# Side-chain swaps in a nanobody against a PIN domain protein

The target was a PIN domain-containing protein from Oxalobacteraceae.

Target sequence: MSLVLFDSNILIDNLEGHAAAVIEIMHYRDAMISSITWVEIACKMDHAGVQRFKKFLADASIQVVHPDDDIMERAALIRGRSLKTPPKLPLLDCIIRATAEVHRRVVITRNPADFGGEGPMVRVPYEIVNGLAINIRPPAP

Starting nanobody, numbered sequentially along the chain: QLQLVESGGGLVQAGGSMRLSCAASRNIDNVVVGWHRQAPGKQRELVAKILYDYTIYADSVKGRFTISRDNTKNTVYLQMNSLKVEDTAVYYCAASLFFRLENYWGQGTQVTVSS

In silico complex, binder last:
């Protein structure tokens, strides 16, 4: 089973009622999210919602990873490369991508361009078209 | 707000079979329901979980255990075949309402496999 890091859109899709997102989240063990993703989700919640989110992550064994020196140095390299080649990768996405690279995690996302394109380390599990999840590709065993 | 009641546990000889039931107090059609177990001195571990027709099993039980659901009874079952002594544990039913970030646990049922 792959070790993964979830991008924000997977967690948002879960909260919006997409079963395909639930299937991705329930499939993987010991997943990670960046603290950047945590803030992005939590900032839209009231206090009770934030407490439910914390408990949900703990019960699902999803670790919130804060940037350390290794992650921030990696993020600087990723950002610097993107400044030389349009379009620029947003700084927050550089930190999320660096977190996955330092921890050797496959990124699960609907927006692979934000992470350098779909590939061995960037998995696109489904698409959202007209509010519906389509082209669902099940997680590998 | 969601209550889970496990039943069907007890004593069984190695090689035997047993079915656990988890009755929910309300509709569970859109709920991830699973079984976890905790053996003495060990951490609680996932056994199986189900959402609609999607199922996940721990490697240690794959091929021997089957999770299923009966939506008309709001009940999830764990059929345990070819039981081994190492399957001895308290088995807990758990429900996760992913869309609402809510988790609920039953009180557990003891399964004891004797050699």
């Amino acid at each position: 089973m792959s070790l993964v890091l979830f991008d924000s859109n997977i967690l948002i899709d879960n909260l919006e009622g997409h079963a395909a997102a639930v299937i991705e989240i329930m499939h993987y063990r010991d997943a990670m999210i960046s603290s950047i993703t945590w803030v992005e989700i939590a900032c839209k919640m009231d206090h009770a919602g934030v407490q439910r989110f914390k408990k949900f992550l703990a019960d699902a064994s999803i670790q919130v990873v804060h940037p350390d020196d290794d992650i921030m140095e990696r993020a600087a390299l990723i950002r610097g490369r993107s400044l030389k080649t349009p379009p620029k990768l947003p700084l927050l996405d550089c930190i999320i991508r660096a977190t996955a690279e330092v921890h050797r995690r496959v990124v699960i996302t609907r927006n692979p361009a934000d992470f350098g394109g779909e590939g061995p380390m960037v998995r696109v599990p489904y698409e959202i078209v007209n509010g519906l999840a389509i082209n669902i590709r099940p997680p590998a065993p | 707000q969601l209550q889970l009641v496990e039943s069907g546990g007890g004593l069984v000889q190695a090689g035997g079979s047993m079915r656990l039931s988890c009755a929910a107090s309300r509709n569970i059609d859109n709920v991830v329901v699973g079984w976890h177990r905790q053996a003495p001195g060990k951490q609680r571990e996932l056994v199986a979980k189900i959402l609609y027709d999607y199922t996940i099993y721990a490697d240690s039980v794959k091929g021997r255990f089957t999770i299923s659901r009966d939506n008309t009874k709001n009940t999830v079952y764990l059929q345990m075949n070819s039981l081994k002594v190492e399957d001895t544990a308290v088995y807990y039913c758990a429900a996760s309402l992913f869309f609402r970030l809510e988790n609920y646990w039953g009180q557990g049922t003891q399964v004891t496999v004797s050699s």

No experiment stands behind the structures or binding outcomes below; all are computed predictions.

## 1. Asn103Ser

The first candidate shortened the binder's CDR3 residue Asn103, which hydrogen-bonded to target Asp59. Swapping in serine was predicted to make the nanobody a stronger binder, and this became the baseline.

Ser103 kept the Asp59 bond and added hydrogen bonds to target Lys55, including a backbone one. Binder Trp105 also gained a bond to target Asp59. The shorter side chain probably let these polar groups approach more closely.

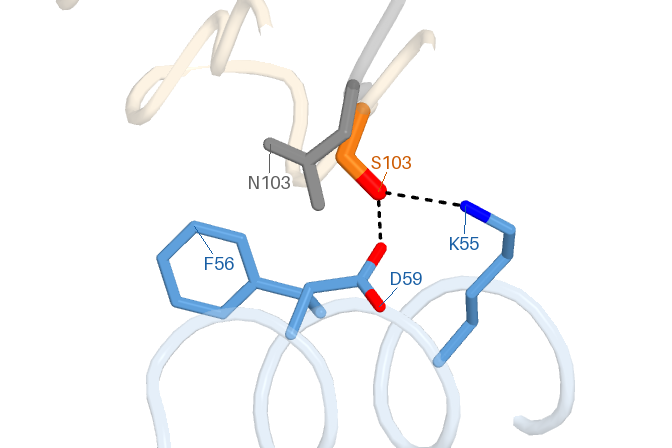
Asn103Ser, with the old side chain gray, the new one orange, and target Lys55, Phe56 and Asp59 blue. These views use one predicted model apiece and draw its polar contacts as dashes; the discussion ignores those that don't recur across predictions.

## 2. Phe98Leu

Leucine replaced Phe98 in CDR3, which made a backbone hydrogen bond to target Asn14 and lay against Val22, Ile25, Met26 and Phe56. The modelled complex was much looser than the baseline's, and the swap was dropped.

No reliable binding geometry emerged. In this version of the loop, losing the ring may have left too much hydrophobic surface uncovered.

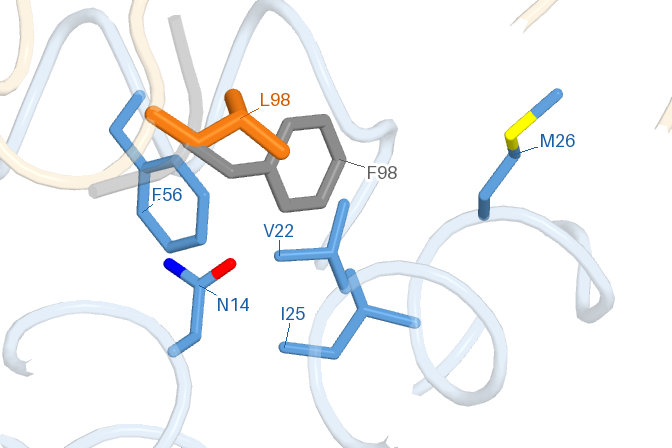
Phe98Leu beside target Asn14, Val22, Ile25, Met26 and Phe56.

## 3. Phe99Pro

The binder's neighboring Phe99, which touched target Gly17, His18 and Val22, became proline. Predicted affinity fell steeply, so the baseline stood.

The binder could not be placed with confidence. Proline removes aromatic surface and restricts the backbone, which CDR3, as it then stood, apparently could not absorb.

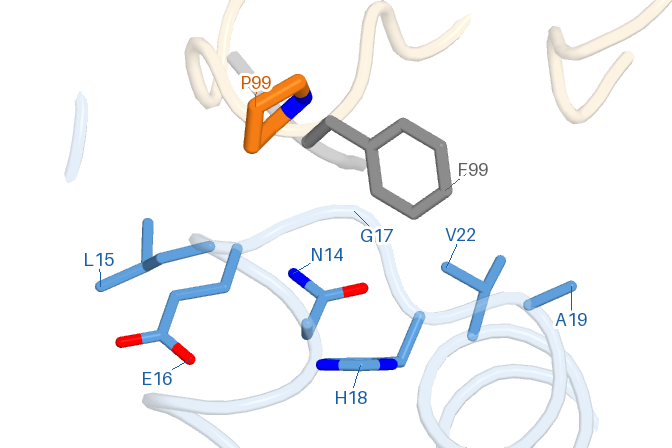
Phe99Pro near target Gly17, His18 and Val22.

## 4. Arg100Tyr

This candidate put tyrosine in place of CDR3's Arg100, which only grazed target Arg52. Its affinity was estimated to be lower than the baseline's, and arginine stayed.

Tyrosine brushed Arg52 just as lightly, so the contacts did not explain the loss.

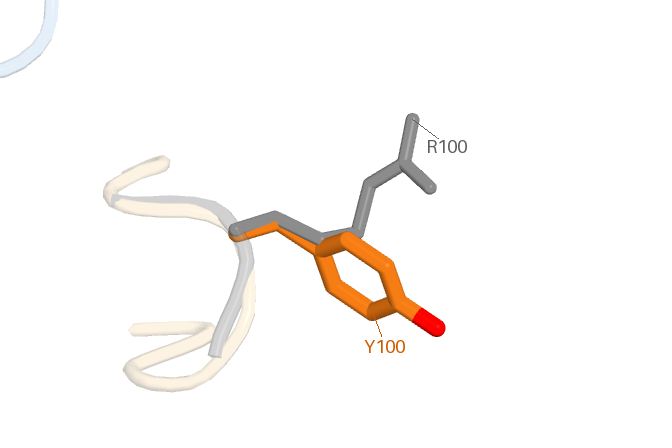
Arg100Tyr, with no target residue close enough to draw.

## 5. Val32Ile

Val32 in CDR1, which rested against target Met26, was enlarged to isoleucine. The computed effect was far weaker binding, and the swap was discarded.

There was no dependable complex to inspect. The site may suit a compact side chain, though that hardly explains why one extra carbon cost so much.

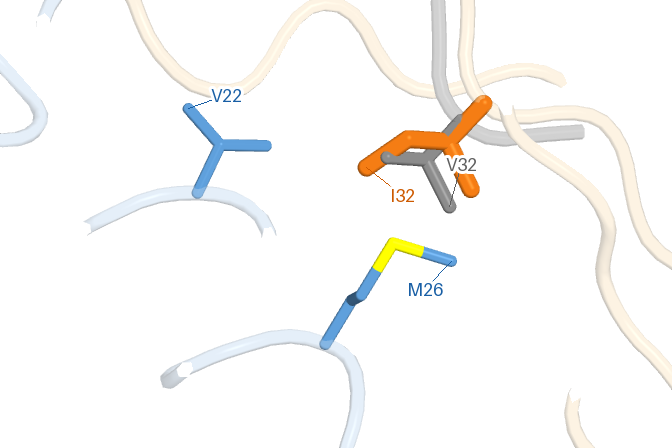
Val32Ile beside target Val22 and Met26.

## 6. Leu51Asp

Aspartate replaced CDR2's Leu51, which contacted target Val22 and Met26. The swap rendered the binder much less potent in the prediction, so leucine remained.

The candidate had no trustworthy placement. Burying a carboxylate against nonpolar side chains would probably strip it of water without supplying a polar partner.

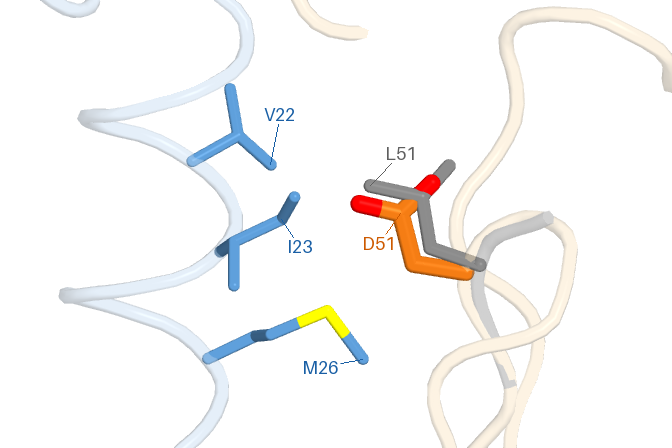
Leu51Asp laid onto the baseline's pose, with target Val22, Ile23 and Met26.

## 7. Leu51Trp and Arg100Ser

Binder Leu51, against target Val22 and Met26, became tryptophan, while binder Arg100, at the fringe of target Arg52, became serine. Together the swaps were expected to leave a far weaker binder, and neither was kept.

No convincing arrangement was found. Tryptophan may have crowded the target helix, but its effect could not be separated from that of losing arginine.

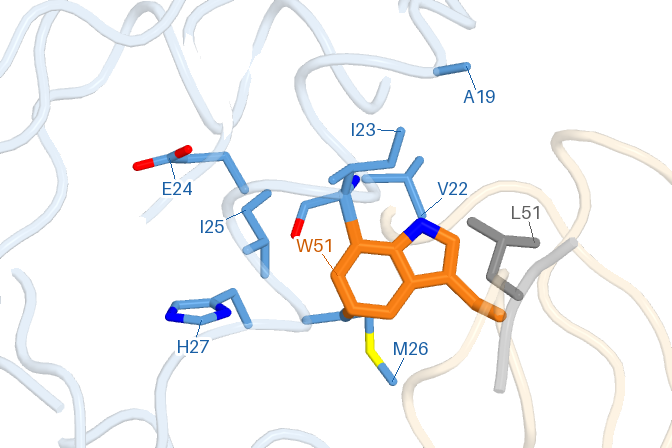
Leu51Trp facing target Val22, Ile23, Met26 and His27.

## 8. Ser96Phe and Phe98Leu

In CDR3, Ser96, which had no lasting target contact, became phenylalanine. Phe98, which touched target Asn14, Val22, Ile25, Met26 and Phe56, became leucine. The complex was predicted to be tighter, and both swaps joined Ser103 in the baseline.

Phe96 reached target Phe56, Asp59 and Ala60. Leu98 kept the backbone bond to target Asn14 and contact with Val22, Ile25 and Phe56. Elsewhere, binder Lys49 gained a hydrogen bond to the backbone of target Tyr28, binder Ile56 met target Met1, and binder Leu51 left target Val22.

Phe98Leu alone had fared badly, so the new ring plausibly compensated for the lost one. Ser96Phe was never tried alone, leaving open whether leucine helped or was merely tolerated.

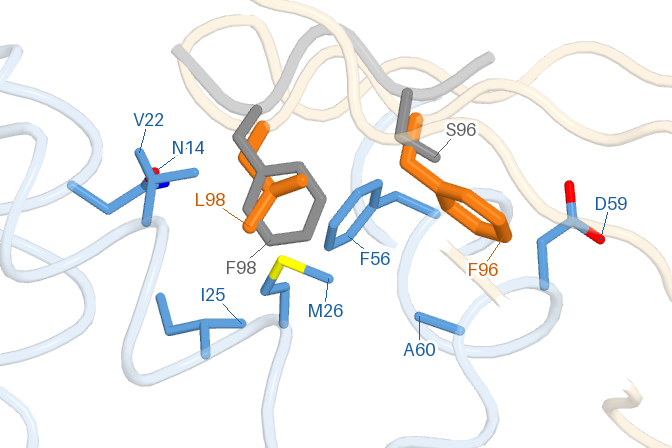
Ser96Phe and Phe98Leu with target Asn14, Val22, Ile25, Phe56, Asp59 and Ala60.

## 9. Phe99Pro

Proline again replaced binder Phe99, which now touched target Gly17 and Val22. Predicted affinity climbed, and the swap entered the baseline.

Pro99 held both contacts, and binder Ile56 gained one with target Arg29. The swaps at 96 and 98 may have favored a loop shape that proline could stabilize. The same swap thus had opposite outcomes depending on its neighbors.

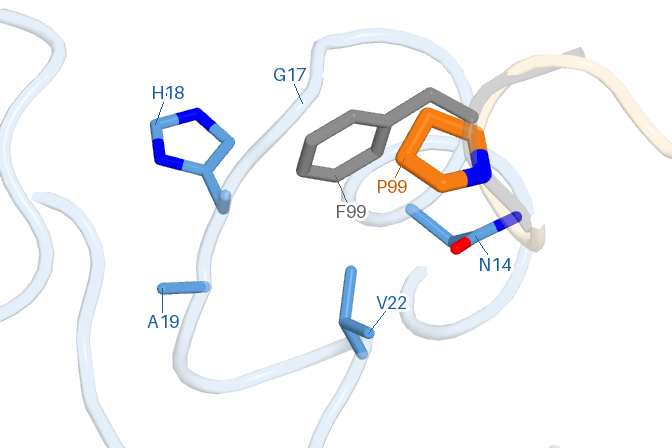
Phe99Pro with target Asn14, Gly17, His18, Ala19 and Val22.

## 10. Tyr54Leu and Leu101Val

CDR2's Tyr54, lying on target Ile23 and Met26, became leucine. CDR3's Leu101, nestled against target Leu15, Phe53 and Phe56, became valine. Affinity was estimated to be far below the baseline's, and the pair was rejected.

The binder's position was too uncertain to assign contacts. Both swaps trimmed side chains on hydrophobic patches, and either or both could have been responsible.

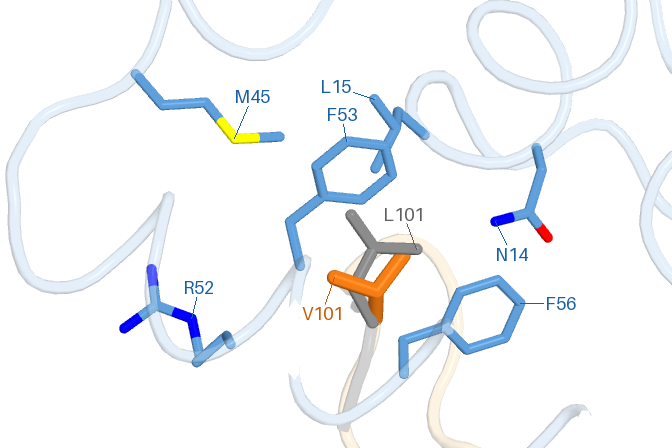
Leu101Val near target Leu15, Met45, Phe53 and Phe56.

## 11. Leu101Ile

This candidate changed only binder Leu101, the partner of target Leu15, Phe53 and Phe56, to its isomer. The predicted effect was much weaker binding, so leucine was retained.

Ile101 touched the same residues and also target Met45, so lost contacts were no explanation. Branching next to the backbone, a feature shared with valine, may have strained the loop or worsened the fit.

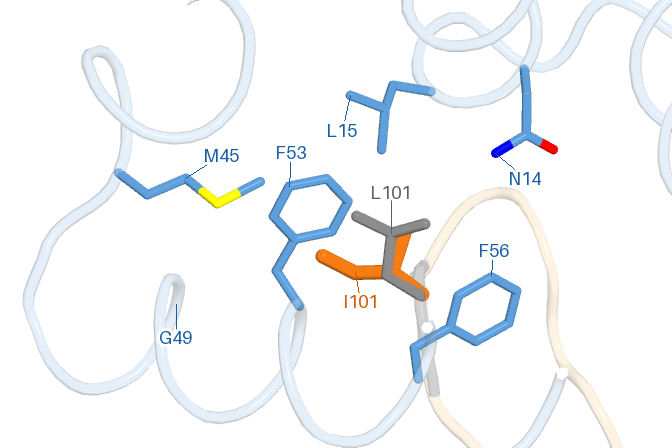
Leu101Ile among target Leu15, Met45, Phe53 and Phe56.

## 12. Val31Tyr

Tyrosine replaced CDR1's Val31, which made no persistent contact with the target. The swap left modelled binding about as strong as before and was not carried forward.

Tyr31 found no steady partner either, suggesting that this position contributed little to the interface.

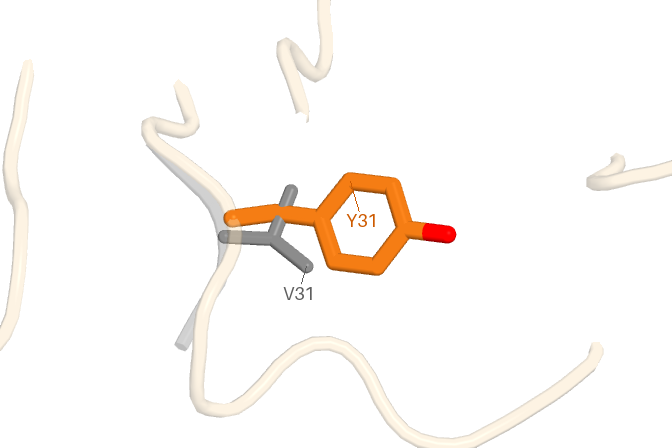
Val31Tyr, with no target residue near enough to show.

## 13. Leu101Tyr

Binder Leu101, against target Leu15, Phe53 and Phe56, was next exchanged for tyrosine. The swap was predicted to give a roughly equally good binder, and the baseline was unchanged.

Tyr101 kept those contacts and hydrogen-bonded to target Asn14 and the backbone of target Leu11. CDR2 contacts shifted too: Leu51 gained target Val22 and Ile23, and Tyr54 reached target Pro138, but Lys49 and Leu51 lost their packing against target Met26, and Ile56 left target Arg29. Gains and losses may have cancelled.

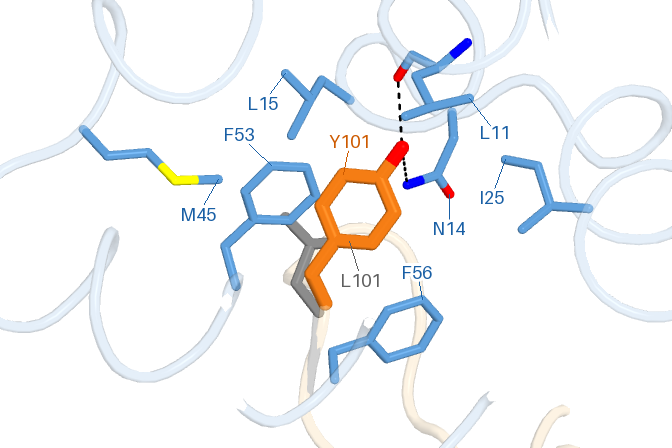
Leu101Tyr with target Leu11, Asn14, Leu15, Phe53 and Phe56.

## 14. Arg100Phe and Ser103Gly

Binder Arg100, scarcely in reach of target Arg52, became phenylalanine. Binder Ser103, hydrogen-bonded to target Lys55 and Asp59, became glycine. The computed complex was far looser than the baseline's, and both swaps were dropped.

No credible bound structure resulted. Glycine removes the bonding hydroxyl and adds flexibility, but an aromatic residue at 100 had already been unfavorable, so both may have contributed.

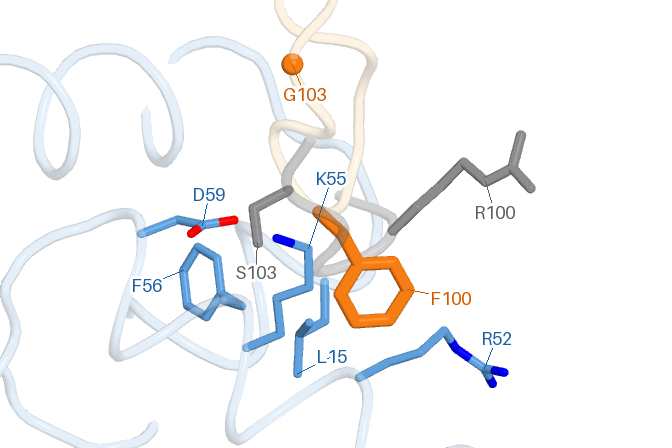
Arg100Phe and Ser103Gly near target Arg52, Lys55 and Asp59.

## 15. Val32Phe

Phenylalanine replaced binder Val32, which sat against target Met26. Predicted affinity slipped, and valine stayed.

Phe32 spread across target Val22, Ile23 and Met26, binder Tyr54 bonded to target His27, and binder Phe96 reached Met26. However, binder Lys49 lost its bond to target Tyr28, while binder Leu51 and Ile56 lost target Met26 and Met1, respectively. The added bulk probably disturbed the seating of CDR2.

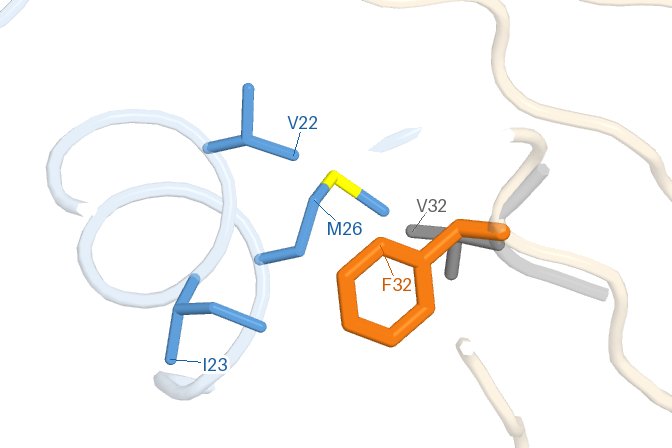
Val32Phe against target Val22, Ile23 and Met26.

## What this target wants from a binder

The best design was candidate 9, carrying Ser96Phe, Phe98Leu, Phe99Pro and Asn103Ser. It was predicted to bind far better than the start, with a confidently modelled interface.

Final sequence: QLQLVESGGGLVQAGGSMRLSCAASRNIDNVVVGWHRQAPGKQRELVAKILYDYTIYADSVKGRFTISRDNTKNTVYLQMNSLKVEDTAVYYCAAFLLPRLESYWGQGTQVTVSS

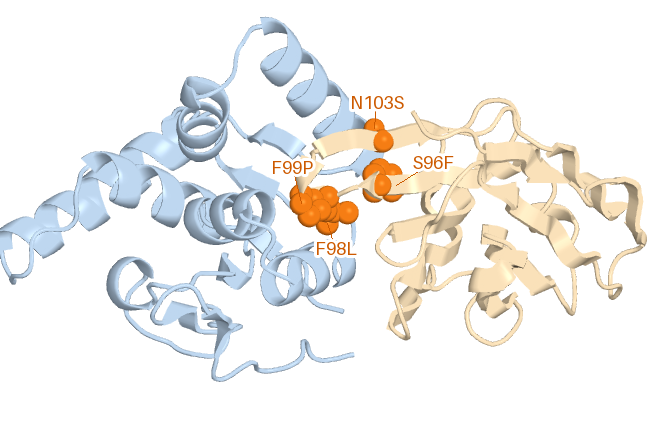
The final complex, with the target pale blue, the binder pale orange and the side chains that differ from the start as orange spheres.

The predictions favored hydrophobic coverage of the target's helices by CDR3. Phe96, Leu98 and Leu101 converged on target Phe56, while Pro99 lay against target Gly17 and Val22. Position 101 accepted leucine or tyrosine, neither of which branches next to the backbone. At the polar edge, a small hydrogen-bonding serine at 103 suited target Lys55 and Asp59, supported by binder Trp105.

Around target Met26, the favored binder residues were a compact Val32, a medium-sized nonpolar Leu51, and Tyr54 and Ile56, with Lys49 bonding to the target backbone. Framework salt bridges, untested by swaps, joined binder Arg44 to target Asp59 and binder Asp59 to target Arg29.

The predictions argued against enlarging binder residue 32, placing a negative charge at 51, making 100 aromatic, or using isoleucine at 101. They also favored treating 96, 98 and 99 as a unit: Leu98 was accepted only alongside Phe96, and Pro99 only once both were present.